The target was a KTSC domain-containing protein from Alteribacter.

Target sequence: MLNQPVKQTYYKVHKVTNSIEQKTVEHERTLTMDQNEIQTAHRSFKFKDVFDISYRPLQEEEGLLYLHTSKGVYSYMVKDDPAPFIDAFKKLDRQES

Starting minibinder sequence: NSEEEEEEEDGDGLVEDFDILVRLLKRGLRKYIRRSSARTRRKLRRLLRAAENAKSVSQIKRLYRIIKRVLDAQ

All structures and rankings here were computed predictions, and none was tested by experiment.

Trial 1 substituted E7F and D10Q in the binder's first helix, and the variant ranked lower than the parent sequence, the best design up to that point. E7 had made no lasting contact, and D10 had only grazed target K12. The variant could not be placed on the target with confidence. Removing negative charge or exposing an aromatic ring might have been responsible, but the sparse original contacts offered no explanation.

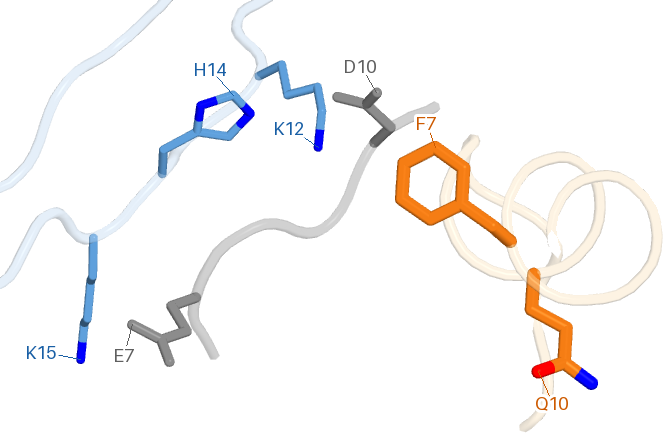
E7F and D10Q overlaid on the parent's pose near target K12, H14 and K15, with old side chains gray, new ones orange and target residues blue. Dashes in these pictures mark polar contacts in a single prediction; some don't hold up in repeat predictions, and the text doesn't count them.

Trial 2 paired E7P with L21M and left the ranking about the same. Position 7 stayed off the target even as proline. In helix 2, L21 had packed against target V73, whereas the more flexible methionine found no stable partner. That particular contact seemed dispensable, and the parent sequence was retained.

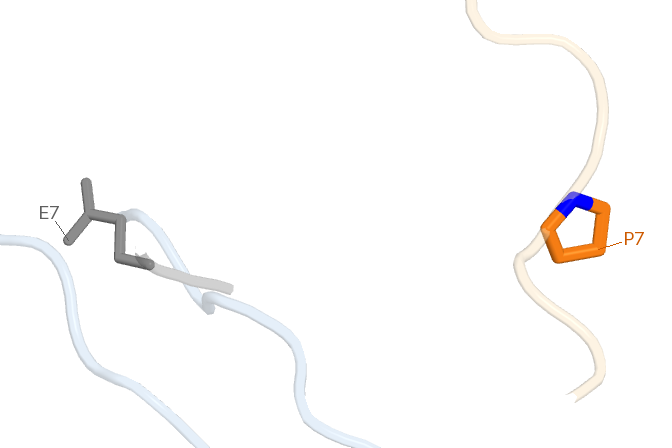
E7P, with the old binder overlaid on the new pose and no target residue near enough to draw.

With E8D and G13S, trial 3 also ranked level with the parent sequence and was not adopted. Neither acid at position 8 engaged the target. S13 kept the glycine's backbone hydrogen bond to target S75 and added a hydrogen bond to target K12, while binder D12 gained packing against target T40, R43 and Y74. Position 13 evidently had room for a side chain, although the extra contacts brought no net benefit.

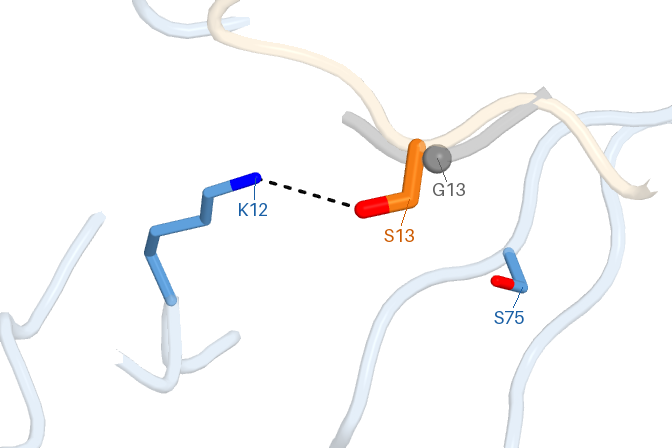
G13S beside target K12 and S75.

Trial 4 made a single substitution in helix 4, I67L, and ranked higher. The isoleucine had no persistent target contact, but the leucine packed against target F51. Leucine is the same size as isoleucine and branches one carbon farther from the backbone, which probably helped it reach the aromatic ring. Elsewhere, binder D10 gained a hydrogen bond to target Y76, and binder D12 traded packing on that residue for a backbone bond with target S75. Binder R23 also lost a close approach to the like-charged target R56. I67L entered the parent sequence.

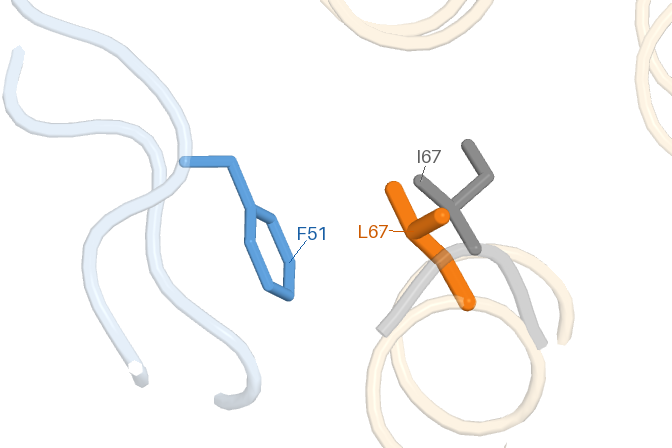
I67L next to target F51.

E6S and V15N, in trial 5, ranked far worse and were discarded. E6 had been away from the interface. V15, in the loop after helix 1, had packed against target Y66 and V73 and formed a backbone hydrogen bond with the latter. No reliable pose emerged for the variant. V15N was the likelier cause, since it put a polar amide where a small hydrophobic side chain had fitted against the target's strands.

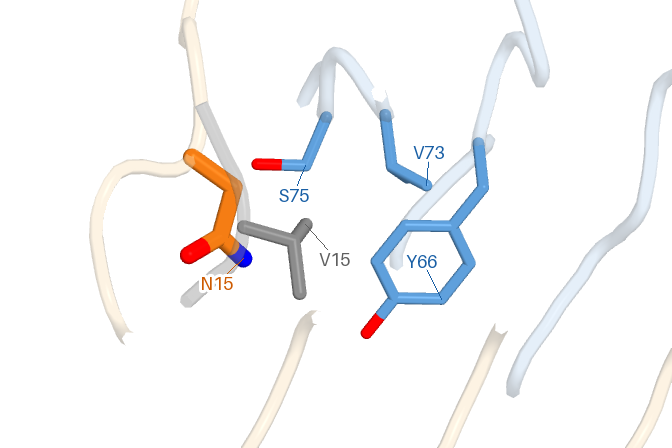
V15N with target Y66, V73 and S75.

Trial 6 combined E6R with R35I, and the ranking fell. Position 6 again made no lasting contact. R35, in helix 2, had formed a salt bridge with target D93 and a hydrogen bond to its backbone, and isoleucine could supply neither. Binder D10 also lost its contacts with target Y10, T40 and H42, although binder V15 gained packing on target Y74. Losing the charge pair was a plausible cause, and the parent sequence stood.

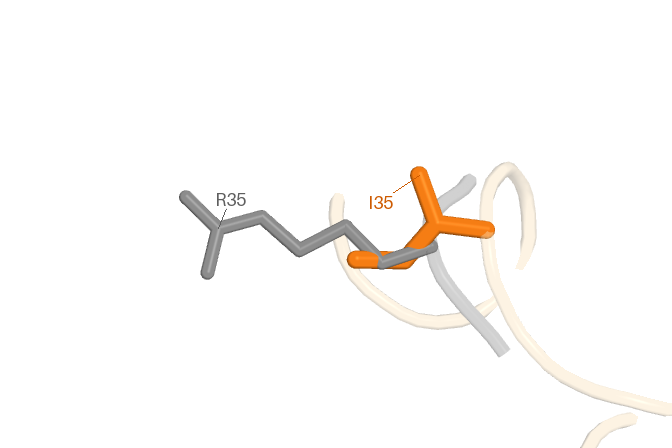
R35I, with the old binder superimposed on the new pose and no target residue within drawing range.

Trial 7 introduced E9W and D12Y into helix 1 and ranked below the parent sequence, which stayed in place. W9 packed on target K12 but lacked the backbone hydrogen bond from E9 to target R29. Y12 kept the backbone bond with target S75 and extended its packing to target L64 and Y76. Meanwhile, binder D10 lost its hydrogen bond to target Y76, and binder I20 came away from target Y66. The large rings may have found new surface at the cost of disturbing their neighbors.

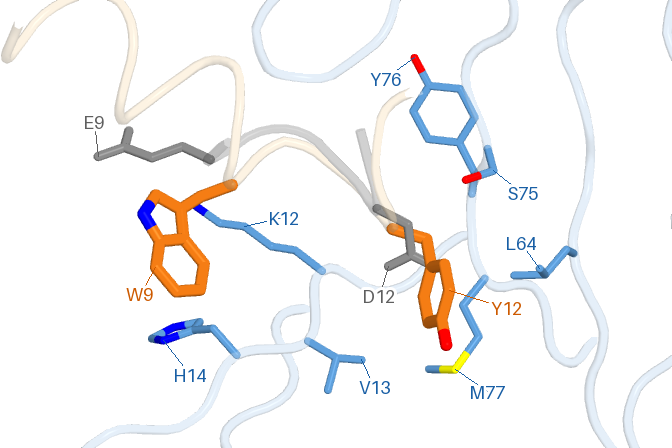
E9W and D12Y among target residues including K12, L64, S75 and Y76.

The substitutions in trial 8 were L24Q and D72E, and the variant ranked much lower. L24, in helix 2, had rested against target Y66, H68 and V73. D72, in helix 4, had formed a salt bridge with target K48 while lying near the like-charged target D49. The variant had no trustworthy pose and was dropped. Because D72E preserved the charge, suspicion fell mainly on L24Q, which put a polar group into a largely hydrophobic contact.

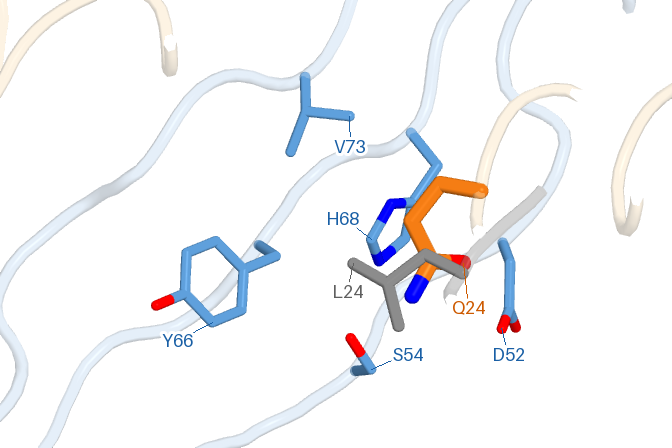
L24Q facing target D52, S54, Y66, H68 and V73.

Trial 9 tested D12S and L14F, with little change in rank. S12 packed on target Y76 but gave up the aspartate's contacts with target S75. In the loop, F14 kept the leucine's packing on target G72 and Y74 and also reached target K71. Binder E3 gained a salt bridge with target R43, while binder Y64 lost contact with target V73. Gains and losses may have cancelled, and neither substitution was kept.

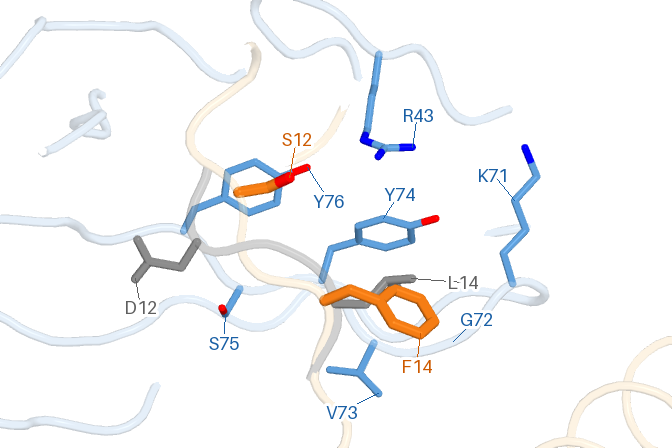
D12S and L14F beside target R43 and the stretch from K71 to Y76.

R35L, alone in trial 10, ranked worse and was rejected. Like the earlier isoleucine, leucine lost the salt bridge and hydrogen bond to target D93. Helix 1 contacts changed too, with binder D10 losing hydrogen bonds and binder D12 gaining a salt bridge to target R43. This trial isolated the cost of replacing R35 and suggested that the acidic site on the target favored a positive partner over a hydrophobic one.

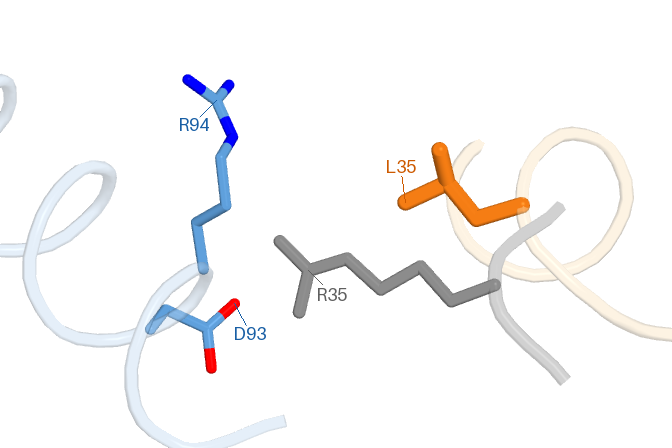
R35L near target D93 and R94.

Trial 11 joined R35L with Y64F and R65F, and it too ranked lower, leaving the parent sequence unchanged. The link to target D93 was again missing. In helix 4, F64 packed on target F51 and V73 as the tyrosine had, and position 65 only brushed target S70 before and after. The pose shifted, and binder D10 lost contacts. Since R35L had lowered the rank by itself, the result said little about either phenylalanine.

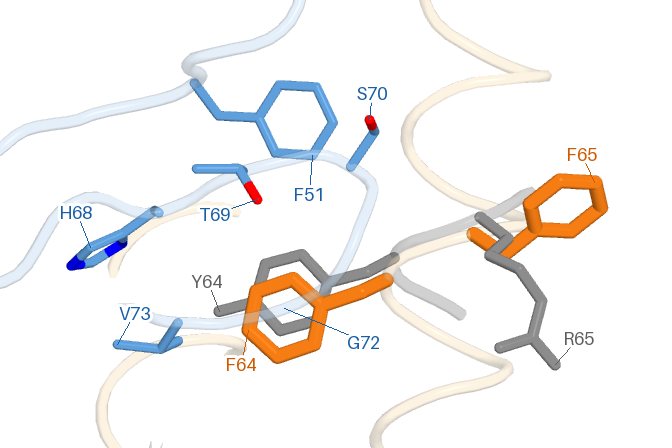
Y64F and R65F with target residues including F51, H68, S70 and V73.

In trial 12, S2P, D12E and G13Y together ranked better. Position 2 remained off the target, and Y13 preserved the backbone bond with target S75. The clearest change was at position 12, where aspartate had contacted target S75. Glutamate instead formed a salt bridge with target R43, hydrogen-bonded to target T40 and Y76, and packed against these residues and target Y74. Its extra carbon may have brought the charge within better reach, offsetting hydrogen bonds lost by binder D10. No substitution could be credited individually, and all three passed into the parent sequence.

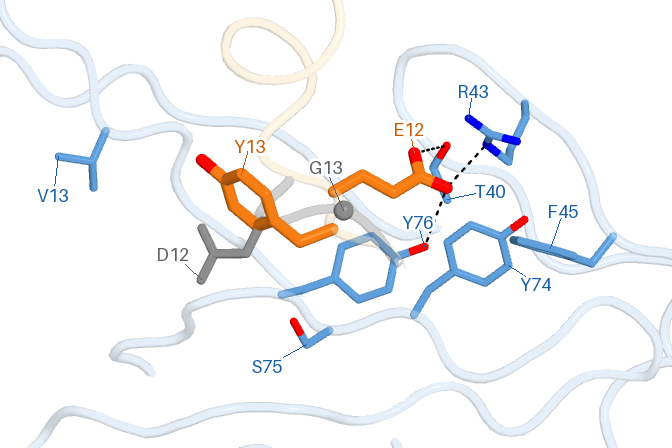
D12E and G13Y near target T40, R43, Y74, S75 and Y76, with the old binder overlaid on the new pose.

Trial 13 brought together Y13L, Y64R and L67I and ranked far below the parent sequence. Y13 had bonded to target S75 through its backbone, which leucine could in principle also do. Y64 had packed on target F51 and H68 and hydrogen-bonded to the histidine, and L67 had also packed on target F51. The variant could not be positioned confidently and was set aside. Replacing a ring with a charged side chain while undoing I67L probably disrupted the packing around target F51.

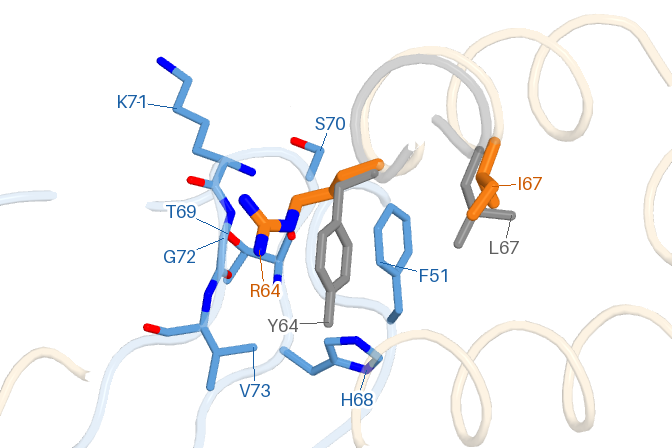
Y64R and L67I overlaid on the parent's pose, with target F51 and H68 through V73.

I20L, R65N and L67F made no real difference to the rank in trial 14, and none was carried forward. In helix 2, L20 packed on target Y66, which the isoleucine had only skimmed in this parent. N65 made a glancing contact with target S70, and F67 maintained the packing on target F51. Position 67 thus appeared to tolerate a larger hydrophobic side chain.

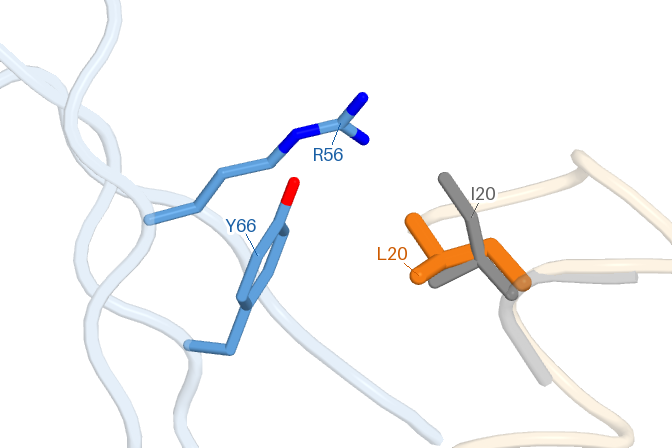
I20L beside target R56 and Y66.

Trial 15 made two helix 4 substitutions, K61R and L67M, and the ranking rose. Neither lysine nor arginine at position 61 held a target contact, and M67 packed on target F51 just as leucine had. The flexible methionine might have fitted the ring more closely, but the contacts did not account for the improvement. Both substitutions joined the parent sequence.

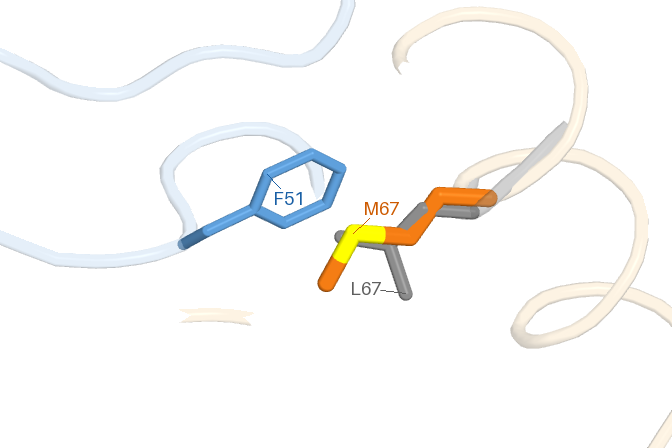
L67M against target F51.

Trial 16, with G11Q and Y64F, ranked higher. G11, in helix 1, had lightly touched several target residues, including Y10 and Y76, while Q11 made no lasting contact. F64 kept the tyrosine's packing on target F51, G72 and V73 and added target S70. The pose shifted: binder E9 engaged target H42, and binder E12 left target T40 and formed a salt bridge with target K12. The tyrosine hydroxyl seemed unnecessary, consistent with trial 11 having suffered from R35L, although the gain could have come from either substitution. Both were retained.

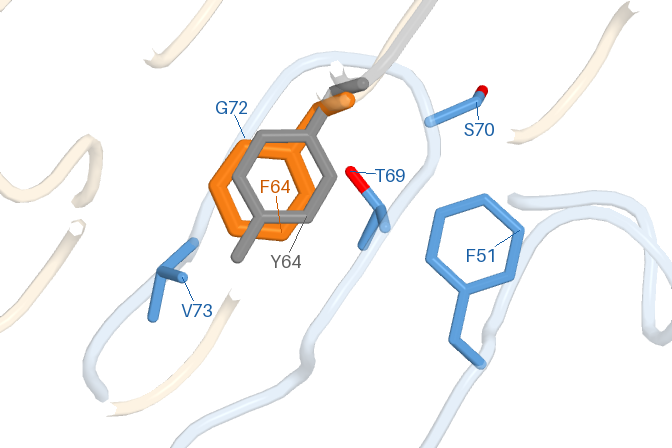
Y64F with target F51, T69, S70, G72 and V73.

F64W and L71V, both in helix 4, ranked much worse in trial 17 and were not kept. W64 still packed on target F51 and V73, but it traded target S70 and G72 for packing on target H68 and a hydrogen bond to the backbone of target T69. L71 had packed on target F51, and the shorter valine no longer did. Binder R65 also lost its backbone bond with target S70. The bulkier ring may have unseated the helix, the valine may have left a gap, or both.

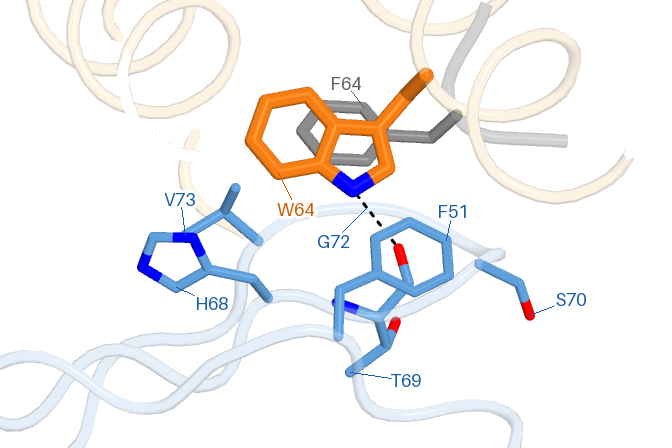
F64W among target F51, H68, T69, S70, G72 and V73.

Trial 18 combined L14R, G28S and M67L and ranked better, becoming the parent sequence. R14 kept the leucine's packing on target Y74 and added a hydrogen bond to the backbone of target K71, a combination suited to arginine's long stem and polar tip. In helix 2, S28 hydrogen-bonded to target H68, where glycine had made no contact, and binder L24 and R27 gained contacts with the same histidine. L67 continued to pack on target F51. The new polar contacts were a plausible source of the gain, though none was tested separately.

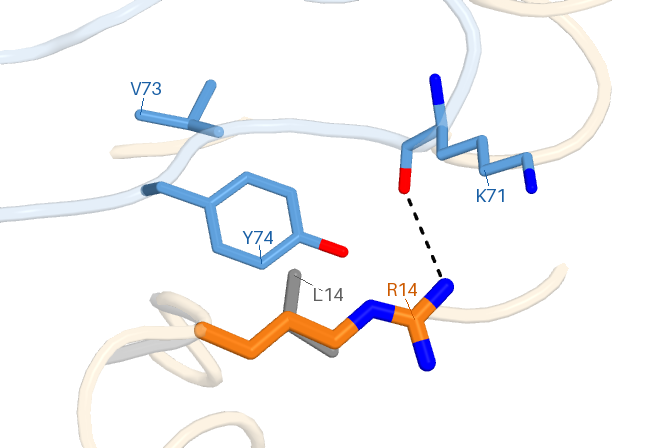
L14R alongside target K71, V73 and Y74.

That variant was the best overall. It ranked far higher than the starting design, had a confidently predicted interface, and carried S2P, G11Q, D12E, G13Y, L14R, G28S, K61R, Y64F and I67L.

Final minibinder sequence: NPEEEEEEEDQEYRVEDFDILVRLLKRSLRKYIRRSSARTRRKLRRLLRAAENAKSVSQIRRLFRILKRVLDAQ

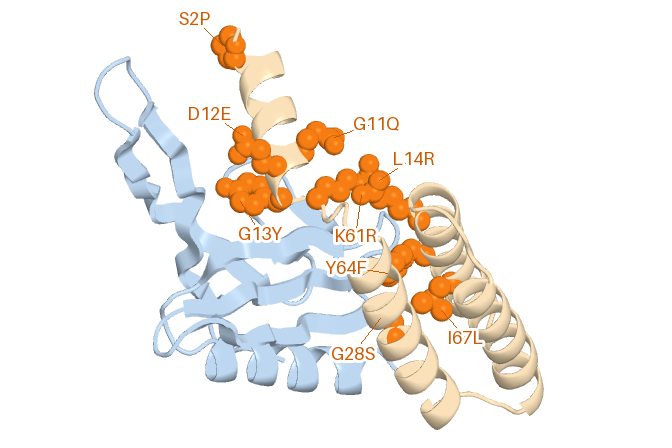
The whole final complex, with the target pale blue, the binder pale orange and side chains that differ from the start as orange spheres.

Overall, the predictions favored hydrophobic packing in two neighboring areas. Binder V15 and L24, supported by I20, covered target Y66 and V73. Binder Y32, F64, L67 and L71 surrounded target F51, with phenylalanine or tyrosine suiting position 64 and leucine or methionine suiting position 67. Backbone hydrogen bonds from binder positions 13 and 15 to target S75 and V73 accompanied this packing.

Around those areas, the favored designs matched the target's charges and polar groups. Binder K31 and R35 faced target D93, and binder R27 and K68 faced target D52 and D49. Acids at binder positions 9, 10 and 12 met target R29, R43 and K12, while binder R14 and S28 supplied hydrogen bonds to target K71 and H68.

The clearest single change to avoid was a hydrophobic replacement for binder R35. From combined substitutions, and so with less certainty, the predictions also disfavored polar side chains at binder positions 15 and 24, arginine or tryptophan at 64, isoleucine at 67, valine at 71, and large aromatic rings in place of the acids in helix 1.